# Substitutions in a nanobody against Excinuclease ABC subunit B

The target was Excinuclease ABC subunit B from Roseobacteraceae, possibly a single domain of it: MKWVIALAPLAVMAACASPQQQCLSNATQDLRINAFLIAQTEANLERGFAIDQQQRVTRRPTFCRTEDNGFRFGCADVRVRNVAVPQAINLETERDTLDQLLATRAQLQRRTDTAVAECRRMFPA

The starting nanobody, numbered sequentially rather than by an antibody scheme: QLQLVESGGGLVQAGGSMRLSCAASRNIRSFEVGWHRQAPGKQRELVAKILLGATVYADSVKGRFTISRDNTKNTVYLQMNSLKVEDTAVYYCAALVVEGVLRYWGQGTQVTVSS

Predicted starting complex, target first:
């Protein structure tokens, strides 16, 4: 159906996934994790190093307006950013990781297919 | 948010055994959880990791170390046998959260292997 219907219930859908959607999300999680890790491991091998994301939180005192139209110093200016940090890897270990992730994929796919079918049986659309 | 607390480190003689524990503040069944180590002057390196029963070990520890997970206790273990002086390092637990591609790290536990 068309994207147009997203106009009315957008805020509601952010708060409440249907029972089927919740079931499917849980049933597919392990396979999605496997796929993500495969892609990350392949990228690490091609690049020759890993990239970890780290959050940096900076708290700086700043001026802010009081309710009396005054100013005070010491209000928090809090900033959060993600910083990509290179991480050294052992290429042999990283290839072993990829091999194991690929070897596990078929089993996860079969388990996921079974779980998805059960979700649709229990919570028809 | 996930917090990881390592325990079990200390001093052990070469040839001895030690078990490290990594307790998580929430369920970690779907997480990739691993042990990394950093010896003085060296880069941090992967020692072992586990995801849904799959395991990967560094060559230097294969056959000597075993990683395992107890989901009822939200805890991952590293059993270290036949310890060598070269295994001396700070050992860190790390968990990868799929959403946000964020890796959480523990504070580390010192393992010292004396000859």
């Amino acid at each position: 159906m068309k994207w147009v219907i997203a106009l009315a219930p957008l805020a509601v859908m952010a708060a409440c996934a249907s029972p089927q959607q919740q079931c499917l999300s849980n049933a597919t999680q392990d396979l999605r994790i496997n796929a993500f890790l495969i892609a990350q491991t392949e990228a690490n091998l091609e690049r020759g190093f890993a990239i970890d994301q780290q959050q940096r939180v900076t708290r700086r005192p700043t001026f802010c307006r009081t309710e009396d139209n005054g100013f005070r110093f010491g209000c928090a200016d809090v900033r959060v950013r993600n910083v990509a940090v290179p991480q050294a890897i052992n290429l042999e270990t990283e290839r072993d990781t990829l091999d194991q992730l690929l070897a596990t994929r078929a089993q996860l796919q079969r388990r996921t297919d079974t779980a998805v079918a059960e979700c649709r049986r229990m919570f028809p659309a | 948010q996930l917090q990881l607390v390592e325990s079990g480190g200390g001093l052990v003689q070469a040839g001895g055994s030690m078990r490290l524990s990594c307790a998580a503040s929430r369920n970690i069944r779907s997480f990739e959880v691993g042990w990394h180590r950093q010896a003085p002057g060296k880069q941090r390196e992967l020692v072992a990791k586990i995801l849904l029963g799959a395991t990967v070990y560094a060559d230097s520890v294969k056959g000597r170390f075993t990683i395992s997970r107890d989901n009822t206790k939200n805890t991952v273990y590293l059993q270290m046998n036949s310890l060598k002086v070269e295994d001396t390092a700070v050992y860190y637990c790390a968990a990868l959260v799929v959403e946000g591609v964020l890796r959480y790290w523990g504070q580390g536990t010192q393992v010292t292997v004396s000859s």

All structures and binding effects described here came from computation, not from measurement.

Round 1. The binder substitution R29->N left predicted affinity about level with the starting design, which remained the reference, the best design so far. In CDR1, the arginine had formed a salt bridge with target D30 while lying near the like charge of target R111. Asparagine made no lasting contact, so losing an attraction and a repulsion together may have evened out.

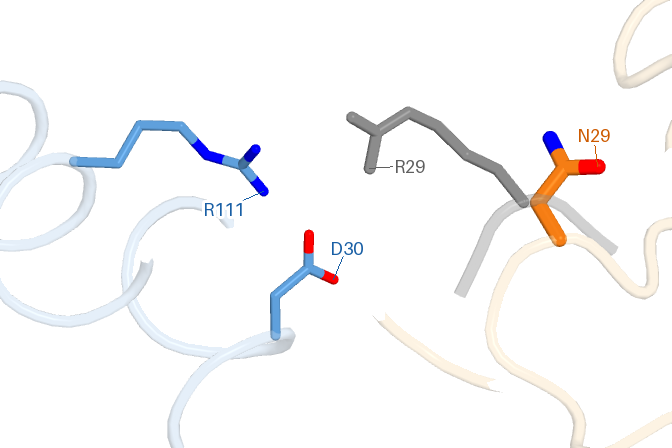
R29->N beside target D30 and R111, with the old side chain in gray, the new one in orange and target residues in blue. Only one of the repeated predictions is pictured each time, with dashes for its possible hydrogen bonds; the description keeps to bonds found in a majority of the models.

Round 2. V56->G, in CDR2, was predicted to diminish binding. Valine had rested against T93, D96 and T97 on a target helix, and the glycine variant could not be placed reliably on the target. Removing the side chain probably cost that packing and may also have loosened the backbone.

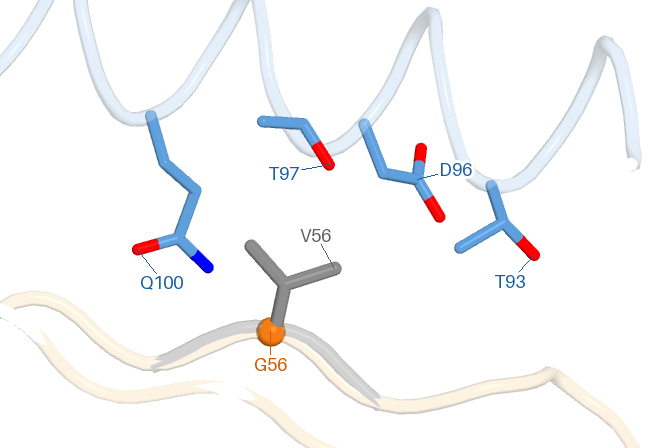
V56->G laid onto the reference pose, with target T93, D96, T97 and Q100.

Round 3. R29->A was computed to be roughly neutral and was not kept. Alanine gave up the salt bridge to target D30 and the charge near target R111, while binder L52 gained packing against target N34. As with asparagine, the result suggested that the arginine brought little net benefit.

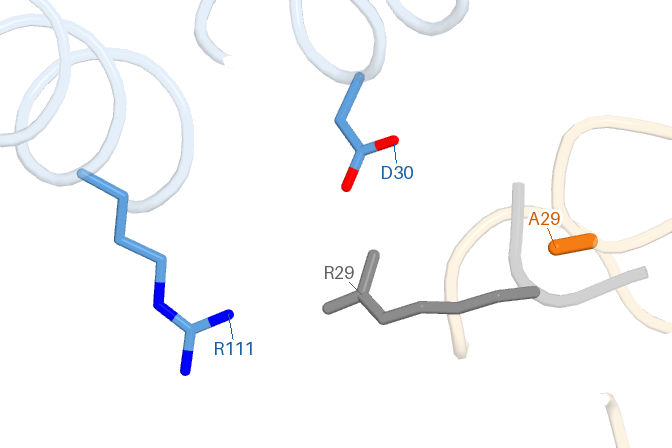
R29->A with target D30 and R111.

Round 4. With V56->Y, predicted affinity fell. Where valine had fitted against target T93, D96 and T97, tyrosine left the binding arrangement uncertain. An aromatic ring may have been too bulky for a spot where glycine had offered too little.

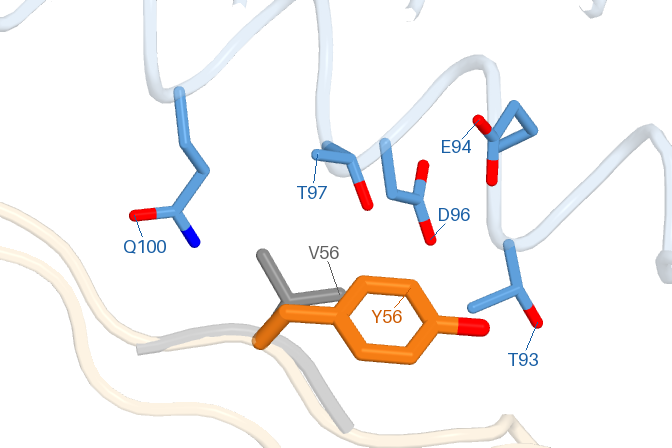
V56->Y superimposed on the reference pose, near target T93, E94, D96, T97 and Q100.

Round 5. V56->L made the modelled interaction weaker. Again, no dependable pose replaced the packing on target T93, D96 and T97. Leucine is aliphatic like valine but branches one carbon farther from the backbone, which hinted that this position depended on shape as well as hydrophobicity.

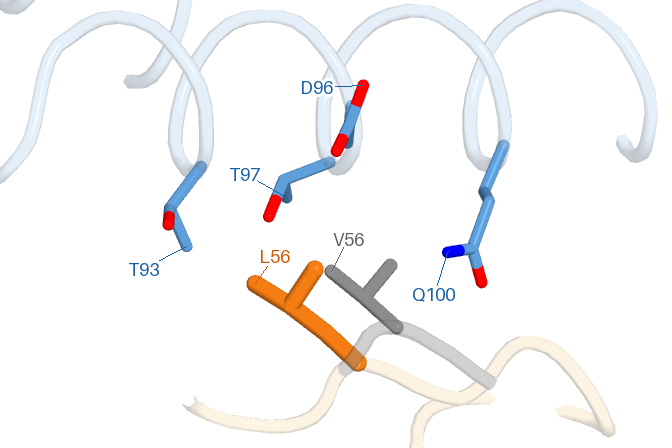
V56->L with target T93, D96, T97 and Q100.

Round 6. S30->F, in CDR1, was computed to be unfavorable. Serine had only grazed target Q29 and I33, and the phenylalanine variant had no well-defined placement. There may have been too little room for a ring beside that helix, although no specific clash could be identified.

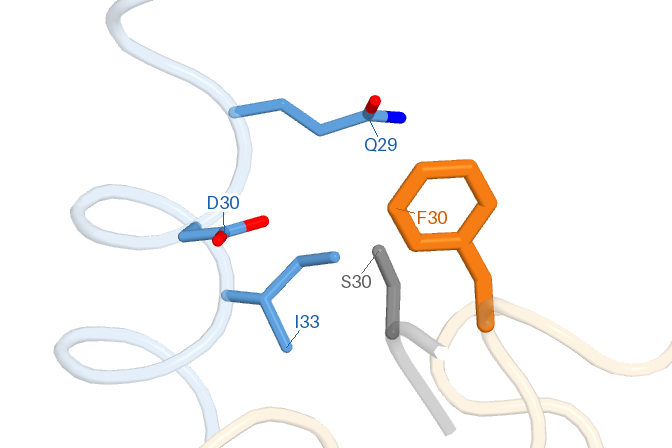
S30->F with target Q29, D30 and I33.

Round 7. With V101->L in CDR3, predicted affinity rose sharply, and the variant became the reference. Valine had scarcely reached target Q40 and Q53, whereas leucine packed against target F36 and Q40 and formed a backbone-to-backbone hydrogen bond with target Q53. Binder R103 also bonded to that backbone, binder L102 met target Q54, and binder A54 met target L101, although binder V98 left target I33. The longer side chain plausibly anchored the loop on the helix, helping it pair with the neighboring target strand.

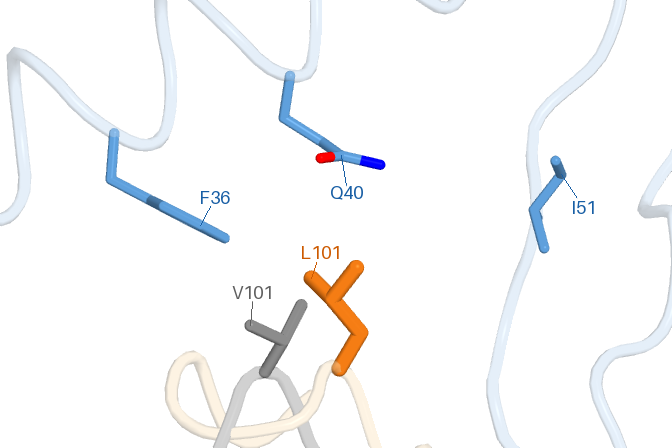
V101->L with target F36, Q40 and I51.

Round 8. K49->R, in CDR2, was predicted to diminish binding greatly. In the reference, lysine formed a salt bridge with target E94 and both packed against and hydrogen-bonded to target T97. Arginine preserved the charge, yet no trustworthy complex emerged, suggesting that its broad, flat guanidinium group did not fit where the compact amine had.

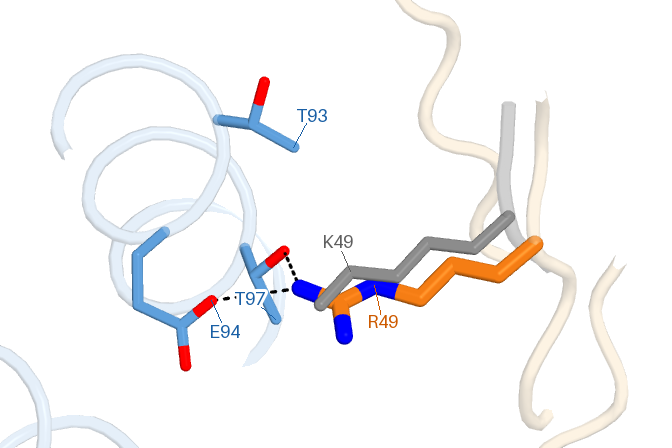
K49->R with target T93, E94 and T97.

Round 9. After L52->Y in CDR2, the modelled interaction got much weaker. Tyrosine lay against target D30 and I33 just as leucine had, but binder L51 lost its packing with target T97, and binder A54 with target L101. The ring may have been accommodated only by displacing its neighbors in the loop.

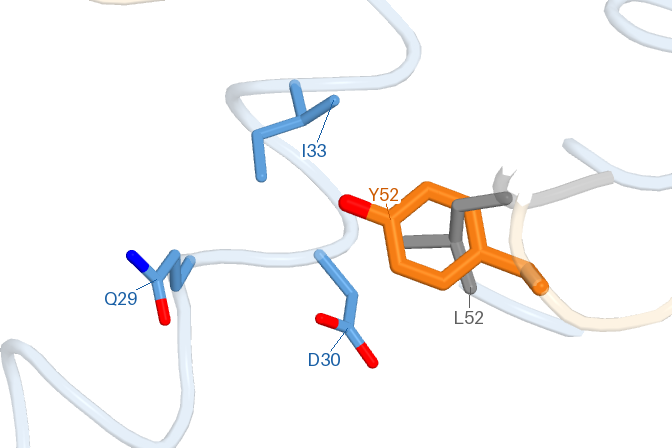
L52->Y with target Q29, D30 and I33.

Round 10. R29->K and L101->K together lowered predicted affinity. Binder K29 only brushed target D30, without the former salt bridge. Binder K101 retained target F36 and the backbone bond to target Q53 but lost target Q40, and binder V56 slipped off target D96. This round alone could not apportion the decline between the substitutions.

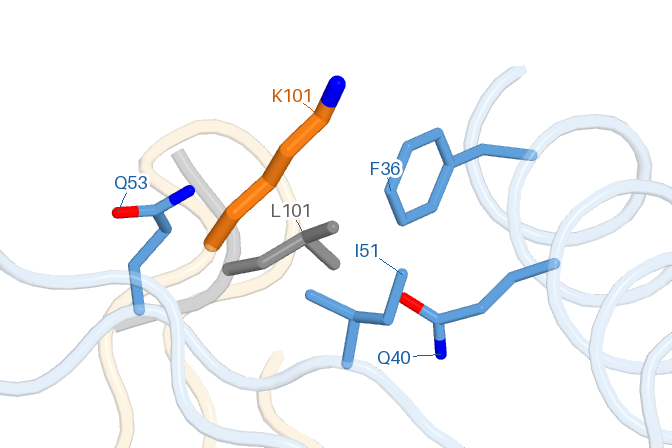
L101->K with target F36, Q40, I51 and Q53.

Round 11. L102->Y, in CDR3, was computed to be unfavorable. Tyrosine kept leucine's packing against target Q53 and Q54, extended it to Q55 and N82, and hydrogen-bonded to N82. However, binder R103 lost its backbone bond to target Q53, and binder A54 parted from target L101. The added side-chain contacts apparently did not repay the disturbance elsewhere.

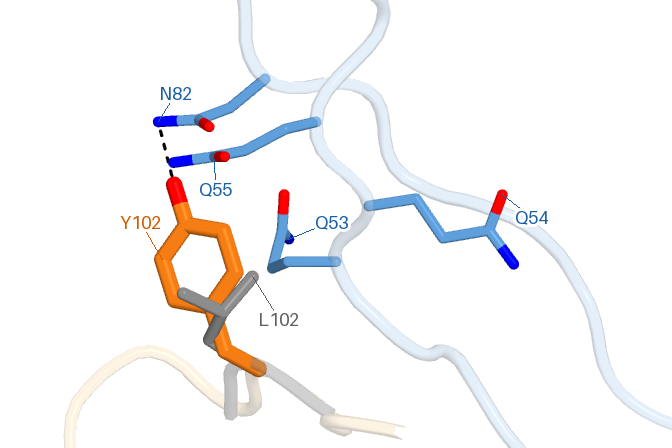
L102->Y with target Q53, Q54, Q55 and N82.

Round 12. L52->K left the modelled interaction about as strong as before, so the reference kept leucine. Lysine still lay against target D30 and added a salt bridge to it, but gave up target I33; meanwhile, binder V98 gained packing with target L37. The electrostatic gain may have roughly offset the lost hydrophobic contact.

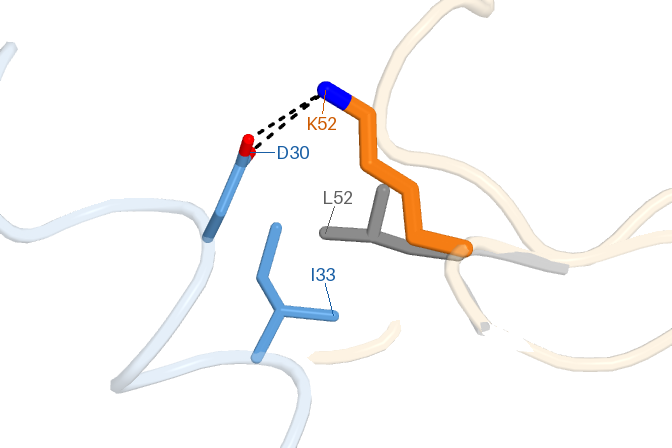
L52->K with target D30 and I33.

Round 13. R29->K on its own hardly moved predicted affinity and was not carried forward. The salt bridge to target D30 disappeared, and lysine held no persistent contact in its place. Because this loss was tolerated, L101->K was the likelier cause of the decline in round 10, perhaps because a flexible, charged chain filled the space beside target F36 less well than leucine.

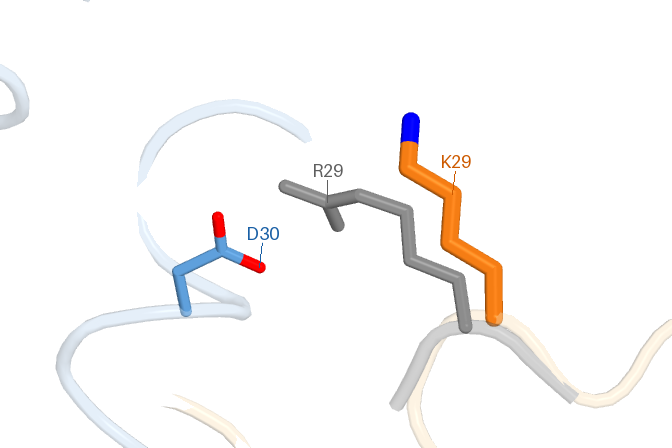
R29->K with target D30.

Round 14. The CDR2 pair G53->L and V56->I was predicted to boost binding, and both entered the reference. Glycine had only skimmed target Q100, L101 and T104, whereas leucine packed along target T104, Q107 and L108. Isoleucine, beta-branched like valine, kept target T93, D96 and T97. Elsewhere, binder R29 gained a hydrogen bond to target Q29, and binder L52 and V98 reached target N34 and I33, respectively. Binder K49 lost its salt bridge to target E94, and binder L51 its packing with target T97 and L101. Covering more of the helix was a plausible benefit, but neither substitution was tested alone.

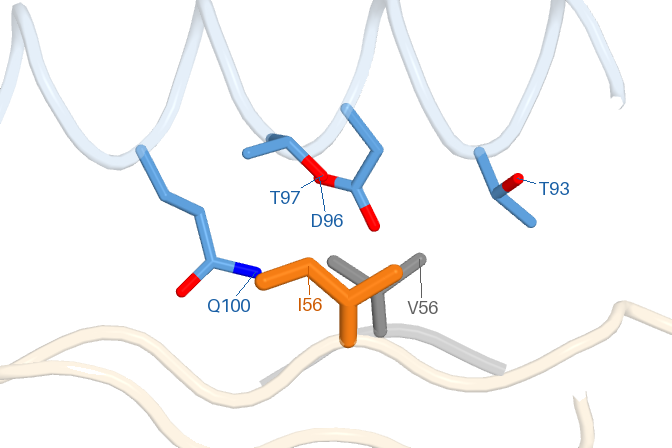
V56->I with target T93, D96, T97 and Q100.

Round 15. L52->F weakened the modelled interaction. Phenylalanine held on to target D30 and I33 but not N34, and neighboring binder L53 lost target L108. Together with the tyrosine result, this suggested that a rigid ring at position 52 disturbed CDR2 in a way that leucine and flexible lysine did not.

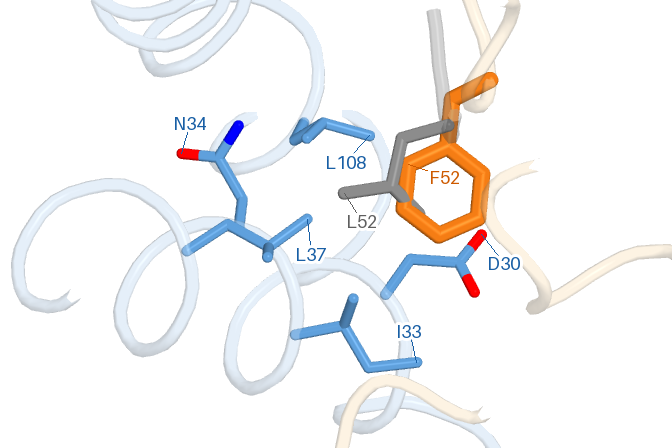
L52->F with target D30, I33, N34, L37 and L108.

Round 16. L51->V, in CDR2, was computed to be favorable and joined the reference. Valine packed against target L37 as leucine had, and binder framework residue D59 no longer sat near the like charge of target E92. The local contacts did not explain the gain, though a smaller side chain may have let the binder settle with less repulsion.

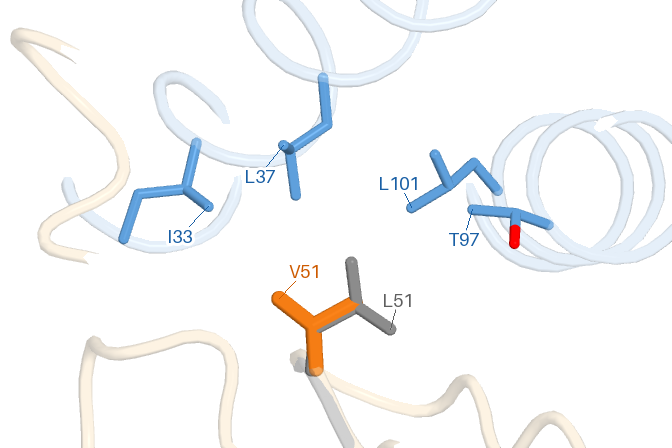
L51->V with target I33, L37, T97 and L101.

Round 17. With V51->W, predicted affinity fell steeply. Tryptophan touched target I33, N34 and L101 as well as L37, and binder I56 gained target Q100. Against that, hydrogen bonds from binder R29 to target Q29 and from the binder T55 backbone to target Q100 vanished, binder L52 left target N34, and binder D59 again approached target E92. The large ring probably acted as a wedge, making contacts of its own while shifting the surrounding interface.

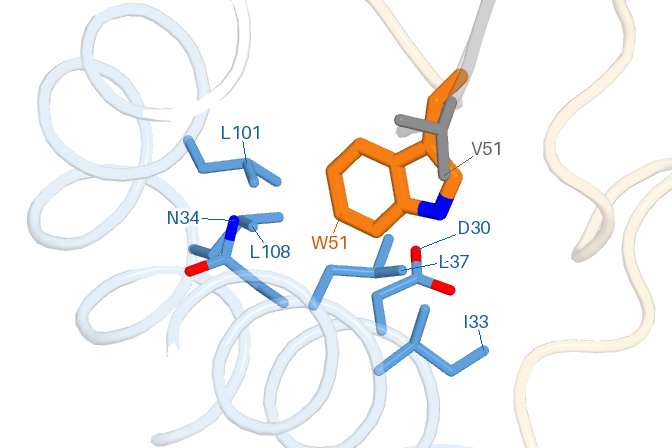
V51->W with target D30, I33, N34, L37, L101 and L108.

Round 18. L101->I was predicted to diminish binding. Isoleucine preserved the packing with target F36 and the backbone bond to target Q53, but not the packing with target Q40. Valine and lysine had also lacked that contact, so leucine's branched tip seemed best shaped to span both helix residues.

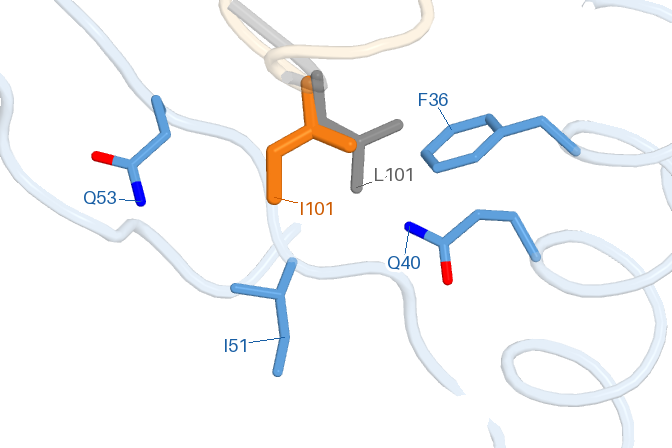
L101->I with target F36, Q40, I51 and Q53.

Round 19. Combining V98->L and R103->K in CDR3 made the modelled interaction weaker. Valine had nestled among target I33, F36 and L37, of which leucine kept only L37. Lysine retained arginine's packing with target D52 and backbone bond to target Q53 but lost the D52 salt bridge, and binder L101 came away from target Q40. Either substitution, or both, could have been responsible.

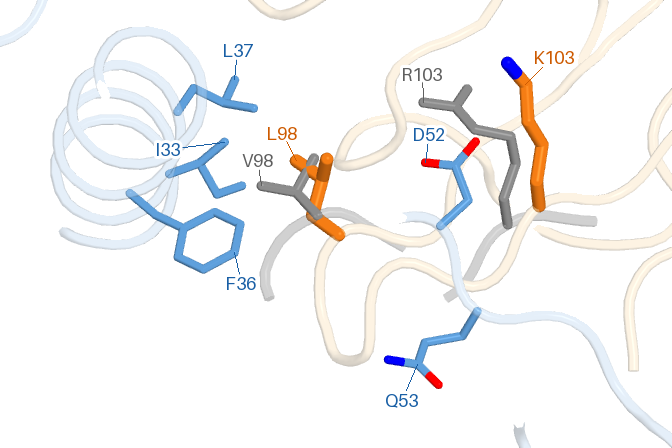
V98->L and R103->K with target I33, F36, L37, D52 and Q53.

The best design overall was the reference from round 16, which carried L51->V, G53->L, V56->I and V101->L. Its interface was modelled with confidence, and its predicted affinity was far above that of the start.

Its sequence was: QLQLVESGGGLVQAGGSMRLSCAASRNIRSFEVGWHRQAPGKQRELVAKIVLLATIYADSVKGRFTISRDNTKNTVYLQMNSLKVEDTAVYYCAALVVEGLLRYWGQGTQVTVSS

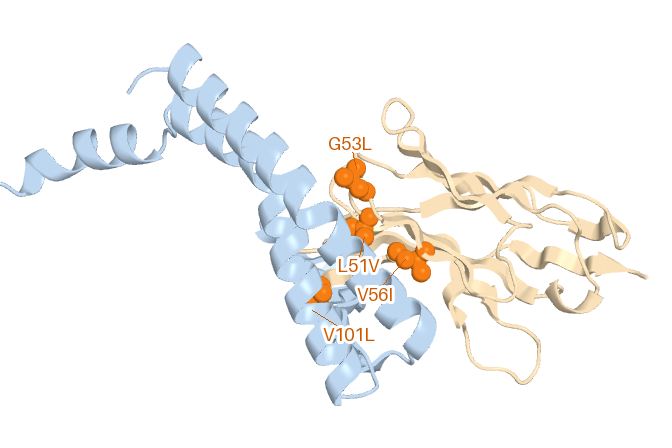
The whole final complex, with the target in pale blue, the binder in pale orange and the side chains that differ from the start as orange spheres.

The predictions favored a binder that held the target helices with well-fitted aliphatic side chains and paired its CDR3 backbone with the target strand at Q53. The clearest preference was for leucine at binder position 101, spanning target F36 and Q40. Around it, the favored CDR3 had valine at 98 against target I33, F36 and L37, leucine at 102 along the strand, and arginine at 103 opposite target D52, although positions 98 and 103 were only varied together.

In CDR2, the predictions favored lysine at 49 against target T97, a small valine at 51 against target L37, and a nonaromatic chain, leucine or lysine, at 52 beside target D30. They also favored a beta-branched residue at 56 on target T93, D96 and T97. Leucine at 53, reaching target T104, Q107 and L108, was supported only in combination with isoleucine at 56. In CDR1, position 29 tolerated every replacement tested alone, despite its salt bridge.

The changes to avoid, by these predictions, were aromatic rings at binder positions 30, 51, 52, 56 and 102, even where they added contacts, along with glycine at 56 and probably lysine at 101. Seemingly conservative substitutions also needed care: K49->R, V56->L and L101->I each preserved the chemical class but changed the shape, and each lowered predicted affinity.